The starting design is a nanobody that sits against a bacterial plasmid stabilization system protein, holding target strands and loops mainly through CDR2 and CDR3.

Target: MKINIRSSAIKDLKRIDKVNREKIHQKILLLKKFPNTSNIKKLTNFEPAYRLRAGCYRILFDVDGDVIEIGRILHRKNSY

Starting nanobody: QVQLQESGGGLVQAGGSLRLSCAASGTVTGPYAMGWYRQAPGKEREFVATIKRYGTTRYADSVKGRFTISRDNAKNTVYLQMNSLKPEDTAVYYCAVNLDMHLRRRGEFDYWGQGTQVTVSS

Predicted structure:
């Protein structure tokens, strides 16, 4: 799987401290094994369709062909 | 301010074919998702098909096998090839576009075209 981080997620990352950004990047790399990645929830009838847990943060992404598109990275209280 | 220009509608006999186009202009980046919806008189607008930037598609059950959605990312244009048309396909067809990926319910679109009439006679 190829990973694409969209501008919306890049903007979200800029508001997150360095320690949590590093943890989030490591979790994002695990998506190369999708769907064999743990801590993923499929969100029926929502866009983005998938959520990956990374501590207090949620990585919201979609799957489009062989590309994983990271759309948002939000604190859990601001996520689905 | 995105502008959507639909074309390709018209009158066709049952069993015939039409190809709809919708070009998105006024955008800096190419659309994340593009799609087609339709509305027949006295009915609610219904989903027809969507396509994402890298080719992932979804279709309504009523059109699977007969309709094909495609897109040209260089032209920011979405197409709907409609084959084996039936009178129940008669509707105004609307182009819909999302430029970016943010939290929303599936089927919610930010930009809509004005629609093109498709009429299928028996």
């Amino acid at each position: 799987m190829k990973i694409n981080i969209r501008s919306s997620a890049i903007k979200d990352l800029k508001r997150i401290d360095k320690v949590n950004r590093e943890k989030i990047h490591q979790k994002i790399l695990l998506l190369k094994k999708f769907p064999n990645t743990s801590n993923i929830k499929k969100l029926t009838n929502f866009e983005p369709a998938y959520r990956l847990r990374a501590g207090c943060y949620r990585i919201l992404f979609d799957v489009d062909g062989d590309v994983i598109e990271i759309g948002r990275i939000l604190h859990r209280k601001n996520s689905y | 301010q995105v502008q959507l220009q639909e074309s390709g509608g018209g009158l066709v006999q049952a069993g015939g074919s039409l190809r709809l186009s919708c070009a998105a202009s006024g955008t800096v980046t190419g659309p994340y998702a593009m799609g087609w919806y339709r509305q027949a008189p006295g009915k609610e607008r219904e989903f027809v098909a969507t396509i994402k930037r890298y080719g992932t598609t979804r279709y309504a059950d009523s059109v699977k096998g007969r309709f094909t959605i495609s897109r040209d990312n260089a032209k920011n244009t979405v197409y709907l090839q409609m084959n084996s048309l039936k009178p129940e396909d008669t509707a105004v067809y609307y182009c819909a576009v999302n430029l970016d990926m943010h939290l929303r319910r599936r089927g919610e679109f930010d930009y809509w075209g004005q629609g093109t009439q498709v009429t299928v006679s028996s």

Numbering runs sequentially along each chain, without an antibody scheme. All structures and outcomes here come from computation, not measurement.

The binder's CDR2 gathers around target D64, while its Y32 and K52 meet target D62. In CDR3, M101 lies across the target strands, and residues 103 to 106 follow the target's N45–E47 loop and Y80. Each round mutates the binder in the reference, the best design so far, and mutations carry forward only if the variant replaces it.

## Round 1

Q: Binder R53 lies near the like-charged target R6, and both R53 and G55 hydrogen-bond to target D64 through the backbone. Would R53->Y with G55->K help or hurt the predicted interaction?

A: Help, and this becomes the reference. Y53 keeps the backbone bond, while K55 only grazes target D64. Less repulsion from R6 or a positive charge near D64 might contribute, but the two are not tested separately.

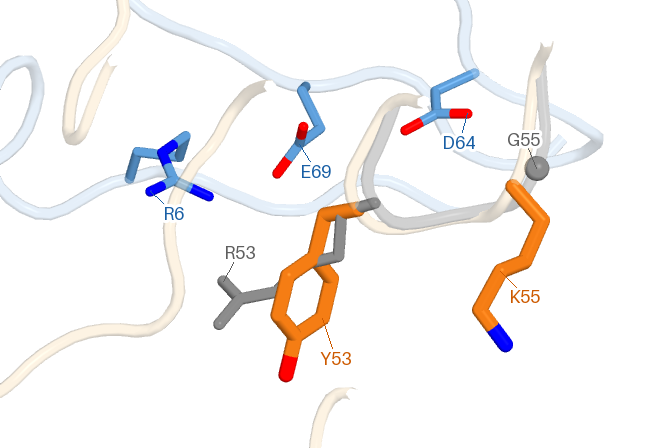
R53->Y and G55->K near target R6, D64 and E69, with old side chains gray, new ones orange and target residues blue. These views use one predicted model apiece and draw its polar contacts as dashes; only those that persist from model to model count as bonds in the text.

## Round 2

Q: Binder Y54 rests against target D64, V67 and E69, and L103 against target F46, L60 and Y80. What would you expect Y54->N with L103->K to do to binding?

A: Probably weaken it greatly. The model cannot place this variant with confidence, so its contacts are unknown. Shrinking the ring or putting a charge among hydrophobic residues could each be responsible.

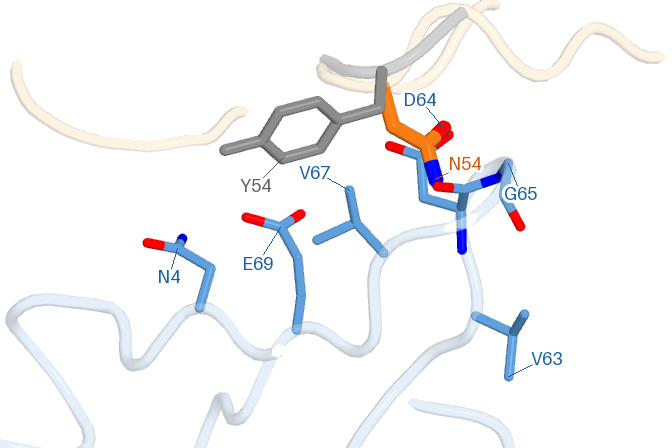
Y54->N, overlaid on the reference pose, near target D64, V67 and E69.

## Round 3

Q: Binder M101 touches target R6, P48, F61, D62, E69 and G71, and L103 touches target F46, L60 and Y80. Is M101->E with L103->V a gain-of-affinity change?

A: No, predicted affinity drops sharply. E101 retains only target P48 and G71 and brings negative charge close to D62, while V103 reaches only Y80. Repulsion and lost packing are both plausible causes.

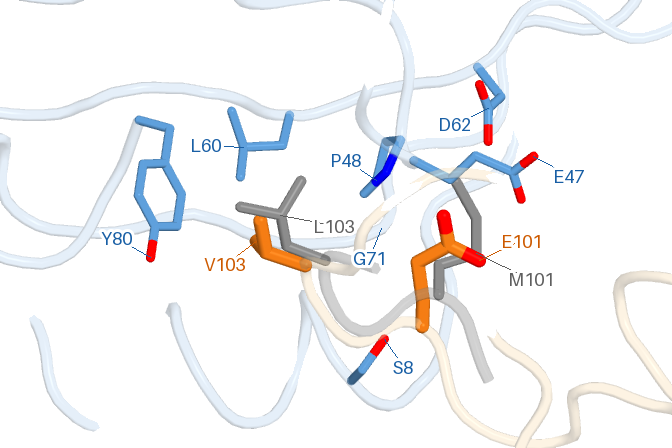
M101->E and L103->V near target P48, L60, D62, G71 and Y80.

## Round 4

Q: Binder G30 and L99 make backbone hydrogen bonds to target R6, and Y53 makes one to target D64. Is a variant with G30->N, Y53->R and L99->P predicted to bind worse than the reference?

A: No, better, and all three carry forward. The backbone bonds persist, and binder Y32 now leans against target D62. Proline may stiffen CDR3, though no mutation can be credited alone. R53 is back beside target R6, so that like charge seems tolerable.

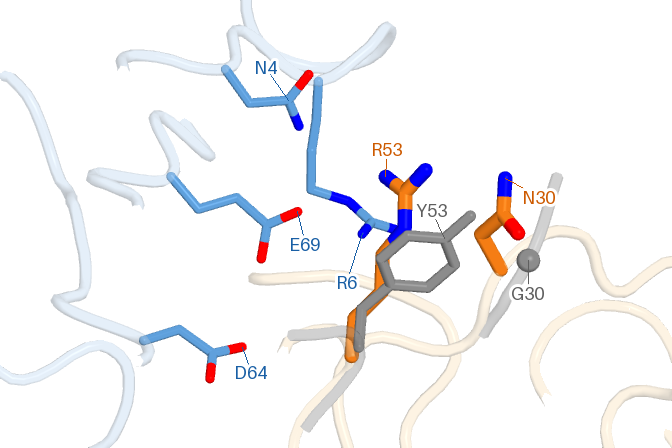
Y53->R and G30->N near target N4, R6, D64 and E69.

## Round 5

Q: Binder Y32 hydrogen-bonds to target D62, while Y54 bonds to target N4 and covers D64, V67 and E69. What's the predicted binding outcome of Y32->D with Y54->L?

A: A large reduction. D32 sets an acid beside target D62, and L54 loses target N4 and E69. Charge repulsion and the missing ring and hydroxyl at 54 may both matter.

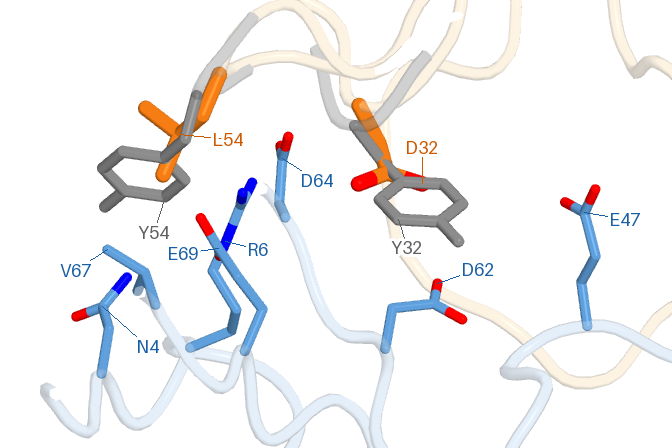
Y32->D and Y54->L near target N4, D62, D64, V67 and E69.

## Round 6

Q: Binder R104 pairs backbone to backbone with target E47. If we make R104->Q, do we lose affinity?

A: Yes, predicted affinity falls steeply. Q104 keeps that pairing and adds a backbone bond to target Y80, but binder M101 loses target F61 and L103 loses target F46. The local contacts do not explain the drop; arginine's charge may complement the acidic E47 from a distance.

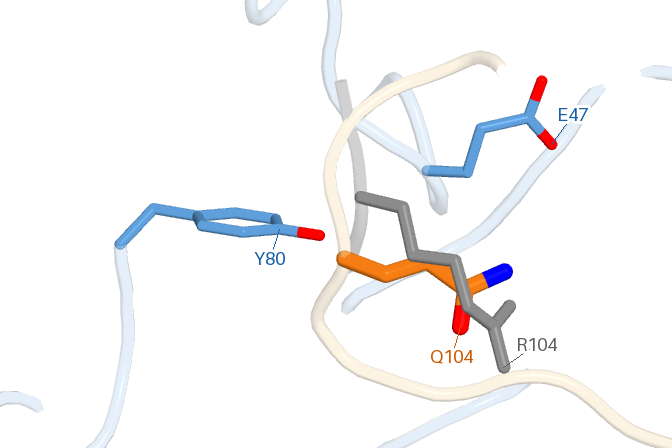
R104->Q near target E47 and Y80.

## Round 7

Q: Binder R105 lies against target F46, and R106 touches and pairs backbones with target N45. Would R105->V with R106->W help or hurt the interaction?

A: Hurt it badly, by prediction. Those contacts survive, and W106 also reaches target E47, although binder N30 and Y54 lose hydrogen bonds elsewhere. Removing two positive charges near E47 may be the cost.

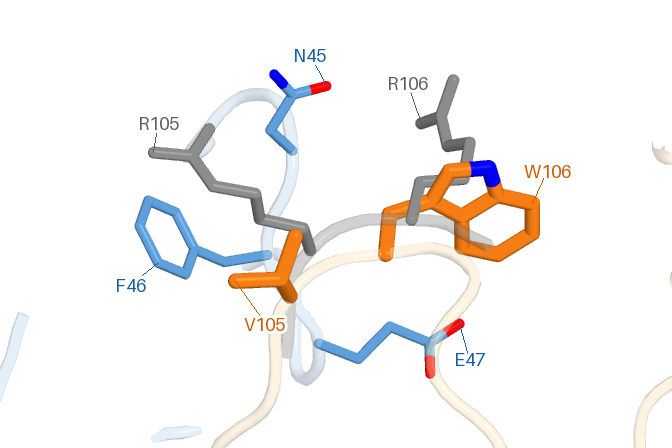
R105->V and R106->W near target N45, F46 and E47.

## Round 8

Q: Binder A33, in CDR1, has no consistent contact with the target. What would you expect A33->L to do to binding strength, if anything?

A: Probably strengthen it, and L33 joins the reference. The leucine only brushes target E47, but binder L103 gains contact with target L43. The benefit may be indirect, with the larger side chain supporting CDR3.

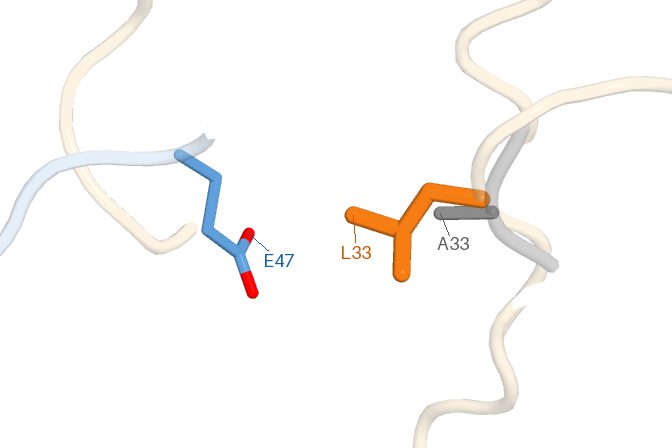
A33->L beside target E47.

## Round 9

Q: Binder Y32 touches and hydrogen-bonds to target D62, and R105 rests on target F46. Is Y32->H with R105->F expected to raise affinity?

A: No, it is predicted to reduce it greatly. H32 keeps target D62 and adds a bond to E69, while F105 touches target N45 as well as F46. The contacts offer no explanation, though another CDR3 charge is gone.

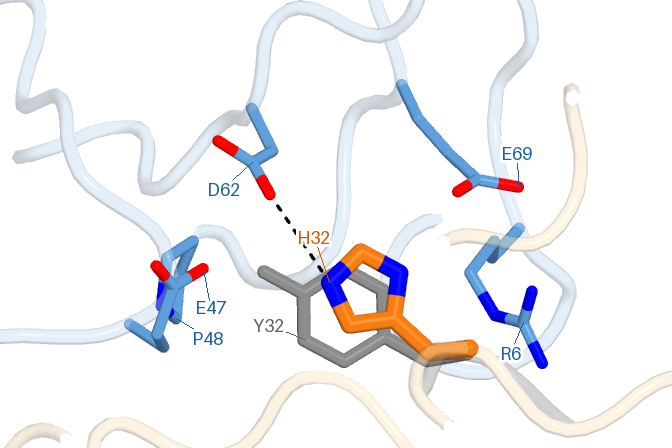
Y32->H near target R6, E47, D62 and E69.

## Round 10

Q: Binder M101 spans the target strands, L103 nestles among target L43, F46, P48 and Y80, and R105 meets target F46. Is a variant with M101->Y, L103->K and R105->V worse at binding than the reference?

A: Yes, far worse in the prediction. Y101 bonds to target E69 but loses F61 and D62. K103 shifts to target L60 and Y80, and V105 stays on F46. Poorer hydrophobic fit is a plausible cause, but the three effects cannot be separated.

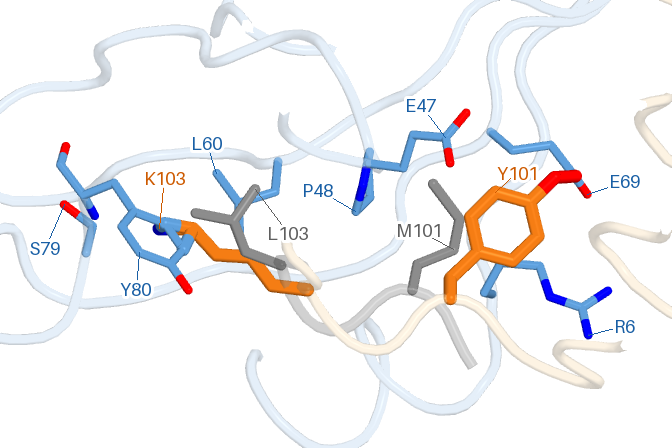
M101->Y and L103->K near target R6, P48, L60, E69 and Y80.

## Round 11

Q: Binder H102 lies against target R72 and hydrogen-bonds to it. What's the binding outcome of H102->D?

A: No meaningful shift is predicted, so H102 stays. D102 forms a salt bridge with target R72, which seems to be an even trade for histidine's contacts.

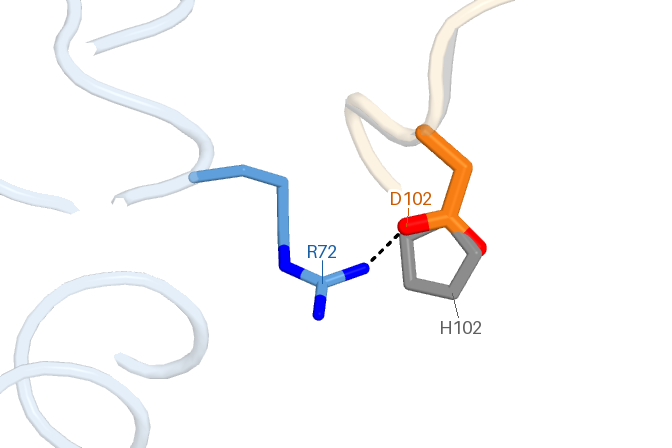
H102->D beside target R72.

## Round 12

Q: Binder Y32 hydrogen-bonds to target D62, K52 forms a salt bridge with it, and Y54 contacts target N4, D64, V67 and E69. If we make Y32->Q, K52->R and Y54->R, do we lose affinity?

A: Yes, predicted affinity falls. R52 adds a salt bridge to target E47 and R54 one to target E69, but Q32 leaves target D62 for R6, and the bond to target N4 disappears. The added ion pairs apparently fail to make up for the tyrosines.

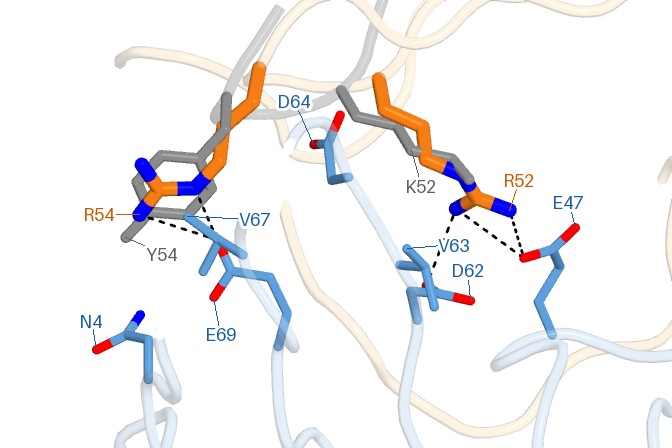
K52->R and Y54->R near target N4, E47, D62, D64 and E69.

## Round 13

Q: Binder K55 skims target D64, M101 stretches from target P48 across the strands, and H102 bonds to target R72. Would K55->G, M101->F and H102->R together help or hurt?

A: Hurt, with a large predicted loss. G55 still skims target D64, and F101 keeps methionine's partners and adds target L60. R102 abandons target R72, perhaps repelled by it, and binder L103 loses target Y80. The ring's bulk or the lost lysine could also contribute.

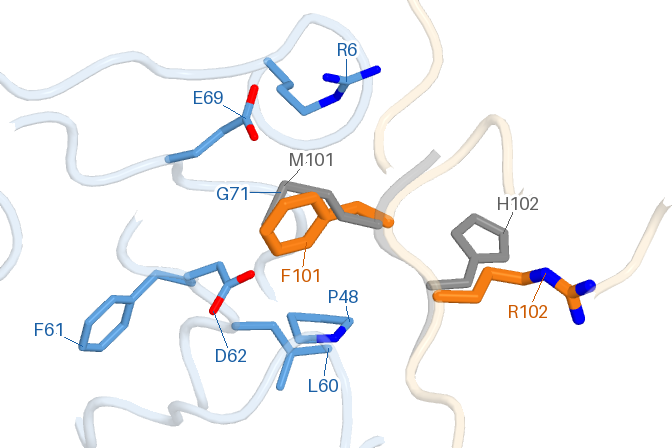
M101->F and H102->R near target R6, P48, L60, F61 and D62.

## Round 14

Q: Binder K55 lightly touches target D64, L103 sits among target L43, F46, P48 and Y80, and R104 pairs backbones with target E47. What would you expect from K55->S, L103->F and R104->Y?

A: Probably much weaker binding. S55 makes a backbone bond to target D64, and Y104 keeps the pairing. F103 holds target F46 but trades its other partners for R51 and L60. Given round 6, losing R104 might be enough by itself.

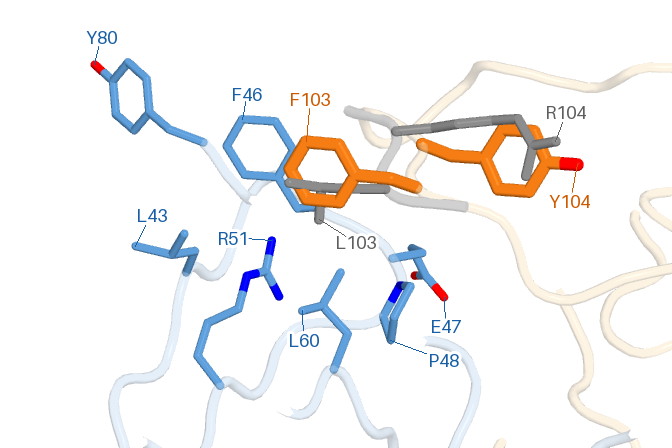
L103->F and R104->Y near target F46, E47, R51, L60 and Y80.

## Round 15

Q: Binder L103 occupies the target's hydrophobic patch around F46, and R106 runs alongside target N45. Is L103->V with R106->K a gain-of-affinity change?

A: No, it reduces predicted affinity. V103 gives up target L43, P48 and Y80 for R51 and L60. K106 keeps the charge and backbone pairing and reaches target T44 and E47. Valine may fit the patch less well, although lysine could share the cost.

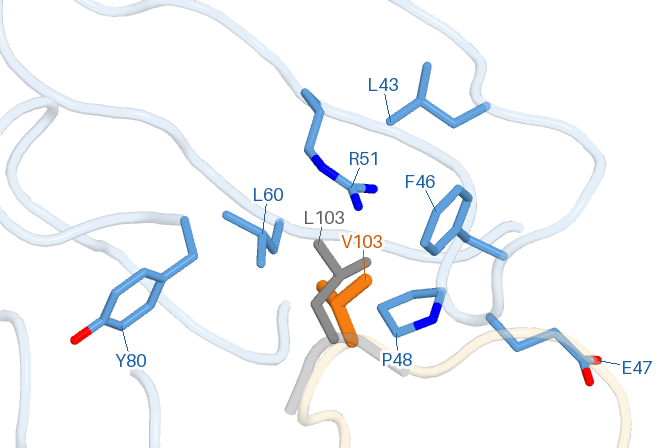
L103->V near target L43, F46, P48, R51, L60 and Y80.

## Round 16

Q: Binder P31 makes only glancing contact with target R6, and P99 bonds to it through the backbone. Is the P31->L, P99->V variant predicted to bind worse than the reference?

A: No, they're comparable, and the reference stands. Both contacts persist, while salt bridges rearrange elsewhere. Neither proline seems essential, which weakens the stiffening idea from round 4.

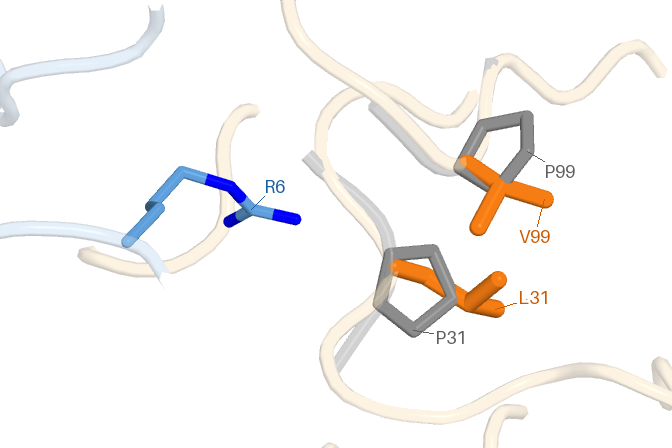
P31->L and P99->V beside target R6.

## Round 17

Q: Binder R104 meets target E47 through a backbone hydrogen bond. What's the binding outcome of R104->F?

A: A large predicted reduction. F104 keeps the bond and lies against target E47, and binder K52 and R106 gain salt bridges to that residue. However, binder H102 loses target R72 and L103 loses target L43. As with glutamine, arginine's absence may unsettle the loop or weaken its attraction to the target.

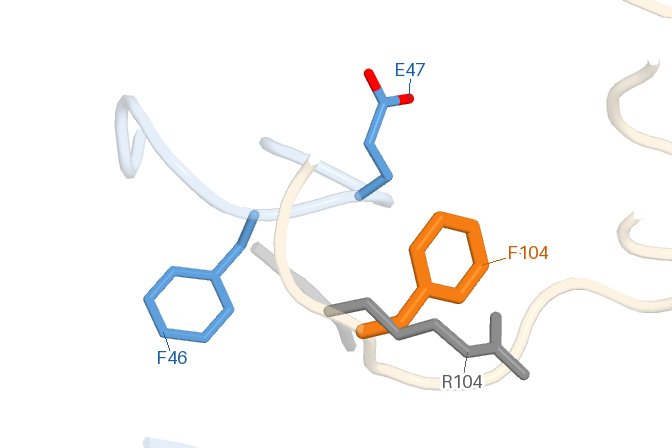
R104->F near target F46 and E47.

## What this target wants

The best design overall comes from round 8. It differs from the start by G30->N, A33->L, G55->K and L99->P, and is predicted to bind far better, with a confidently modelled interface.

Final nanobody: QVQLQESGGGLVQAGGSLRLSCAASGTVTNPYLMGWYRQAPGKEREFVATIKRYKTTRYADSVKGRFTISRDNAKNTVYLQMNSLKPEDTAVYYCAVNPDMHLRRRGEFDYWGQGTQVTVSS

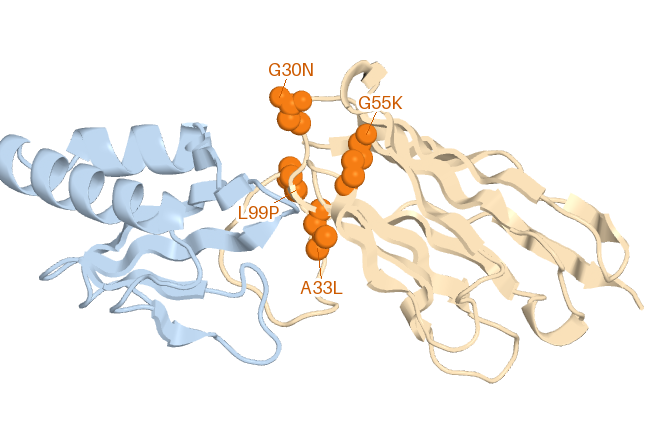
The whole final complex, with the target pale blue, the binder pale orange and side chains that differ from the start as orange spheres.

The predictions favor a CDR3 with flexible, hydrophobic M101 across the target strands, leucine at 103 in the patch formed by target L43, F46, P48 and Y80, and arginines at 104 to 106 along the target's N45–E47 loop. Single mutations support R104 directly, and also favor leucine over alanine at binder position 33. Evidence for the other choices comes from combined changes.

On the target's acidic strand surface, the predictions favor binder Y32 and K52 at D62, with Y54 and T56 around D64. Binder position 102 accepts histidine or aspartate opposite target R72, and positions 31 and 99 tolerate the aliphatic replacements tried together.

The computed results argue against acids near target D62, lysine or a differently shaped side chain at binder position 103, and neutral replacements for the CDR3 arginines. An added hydrogen bond or salt bridge is not enough by itself to improve predicted binding.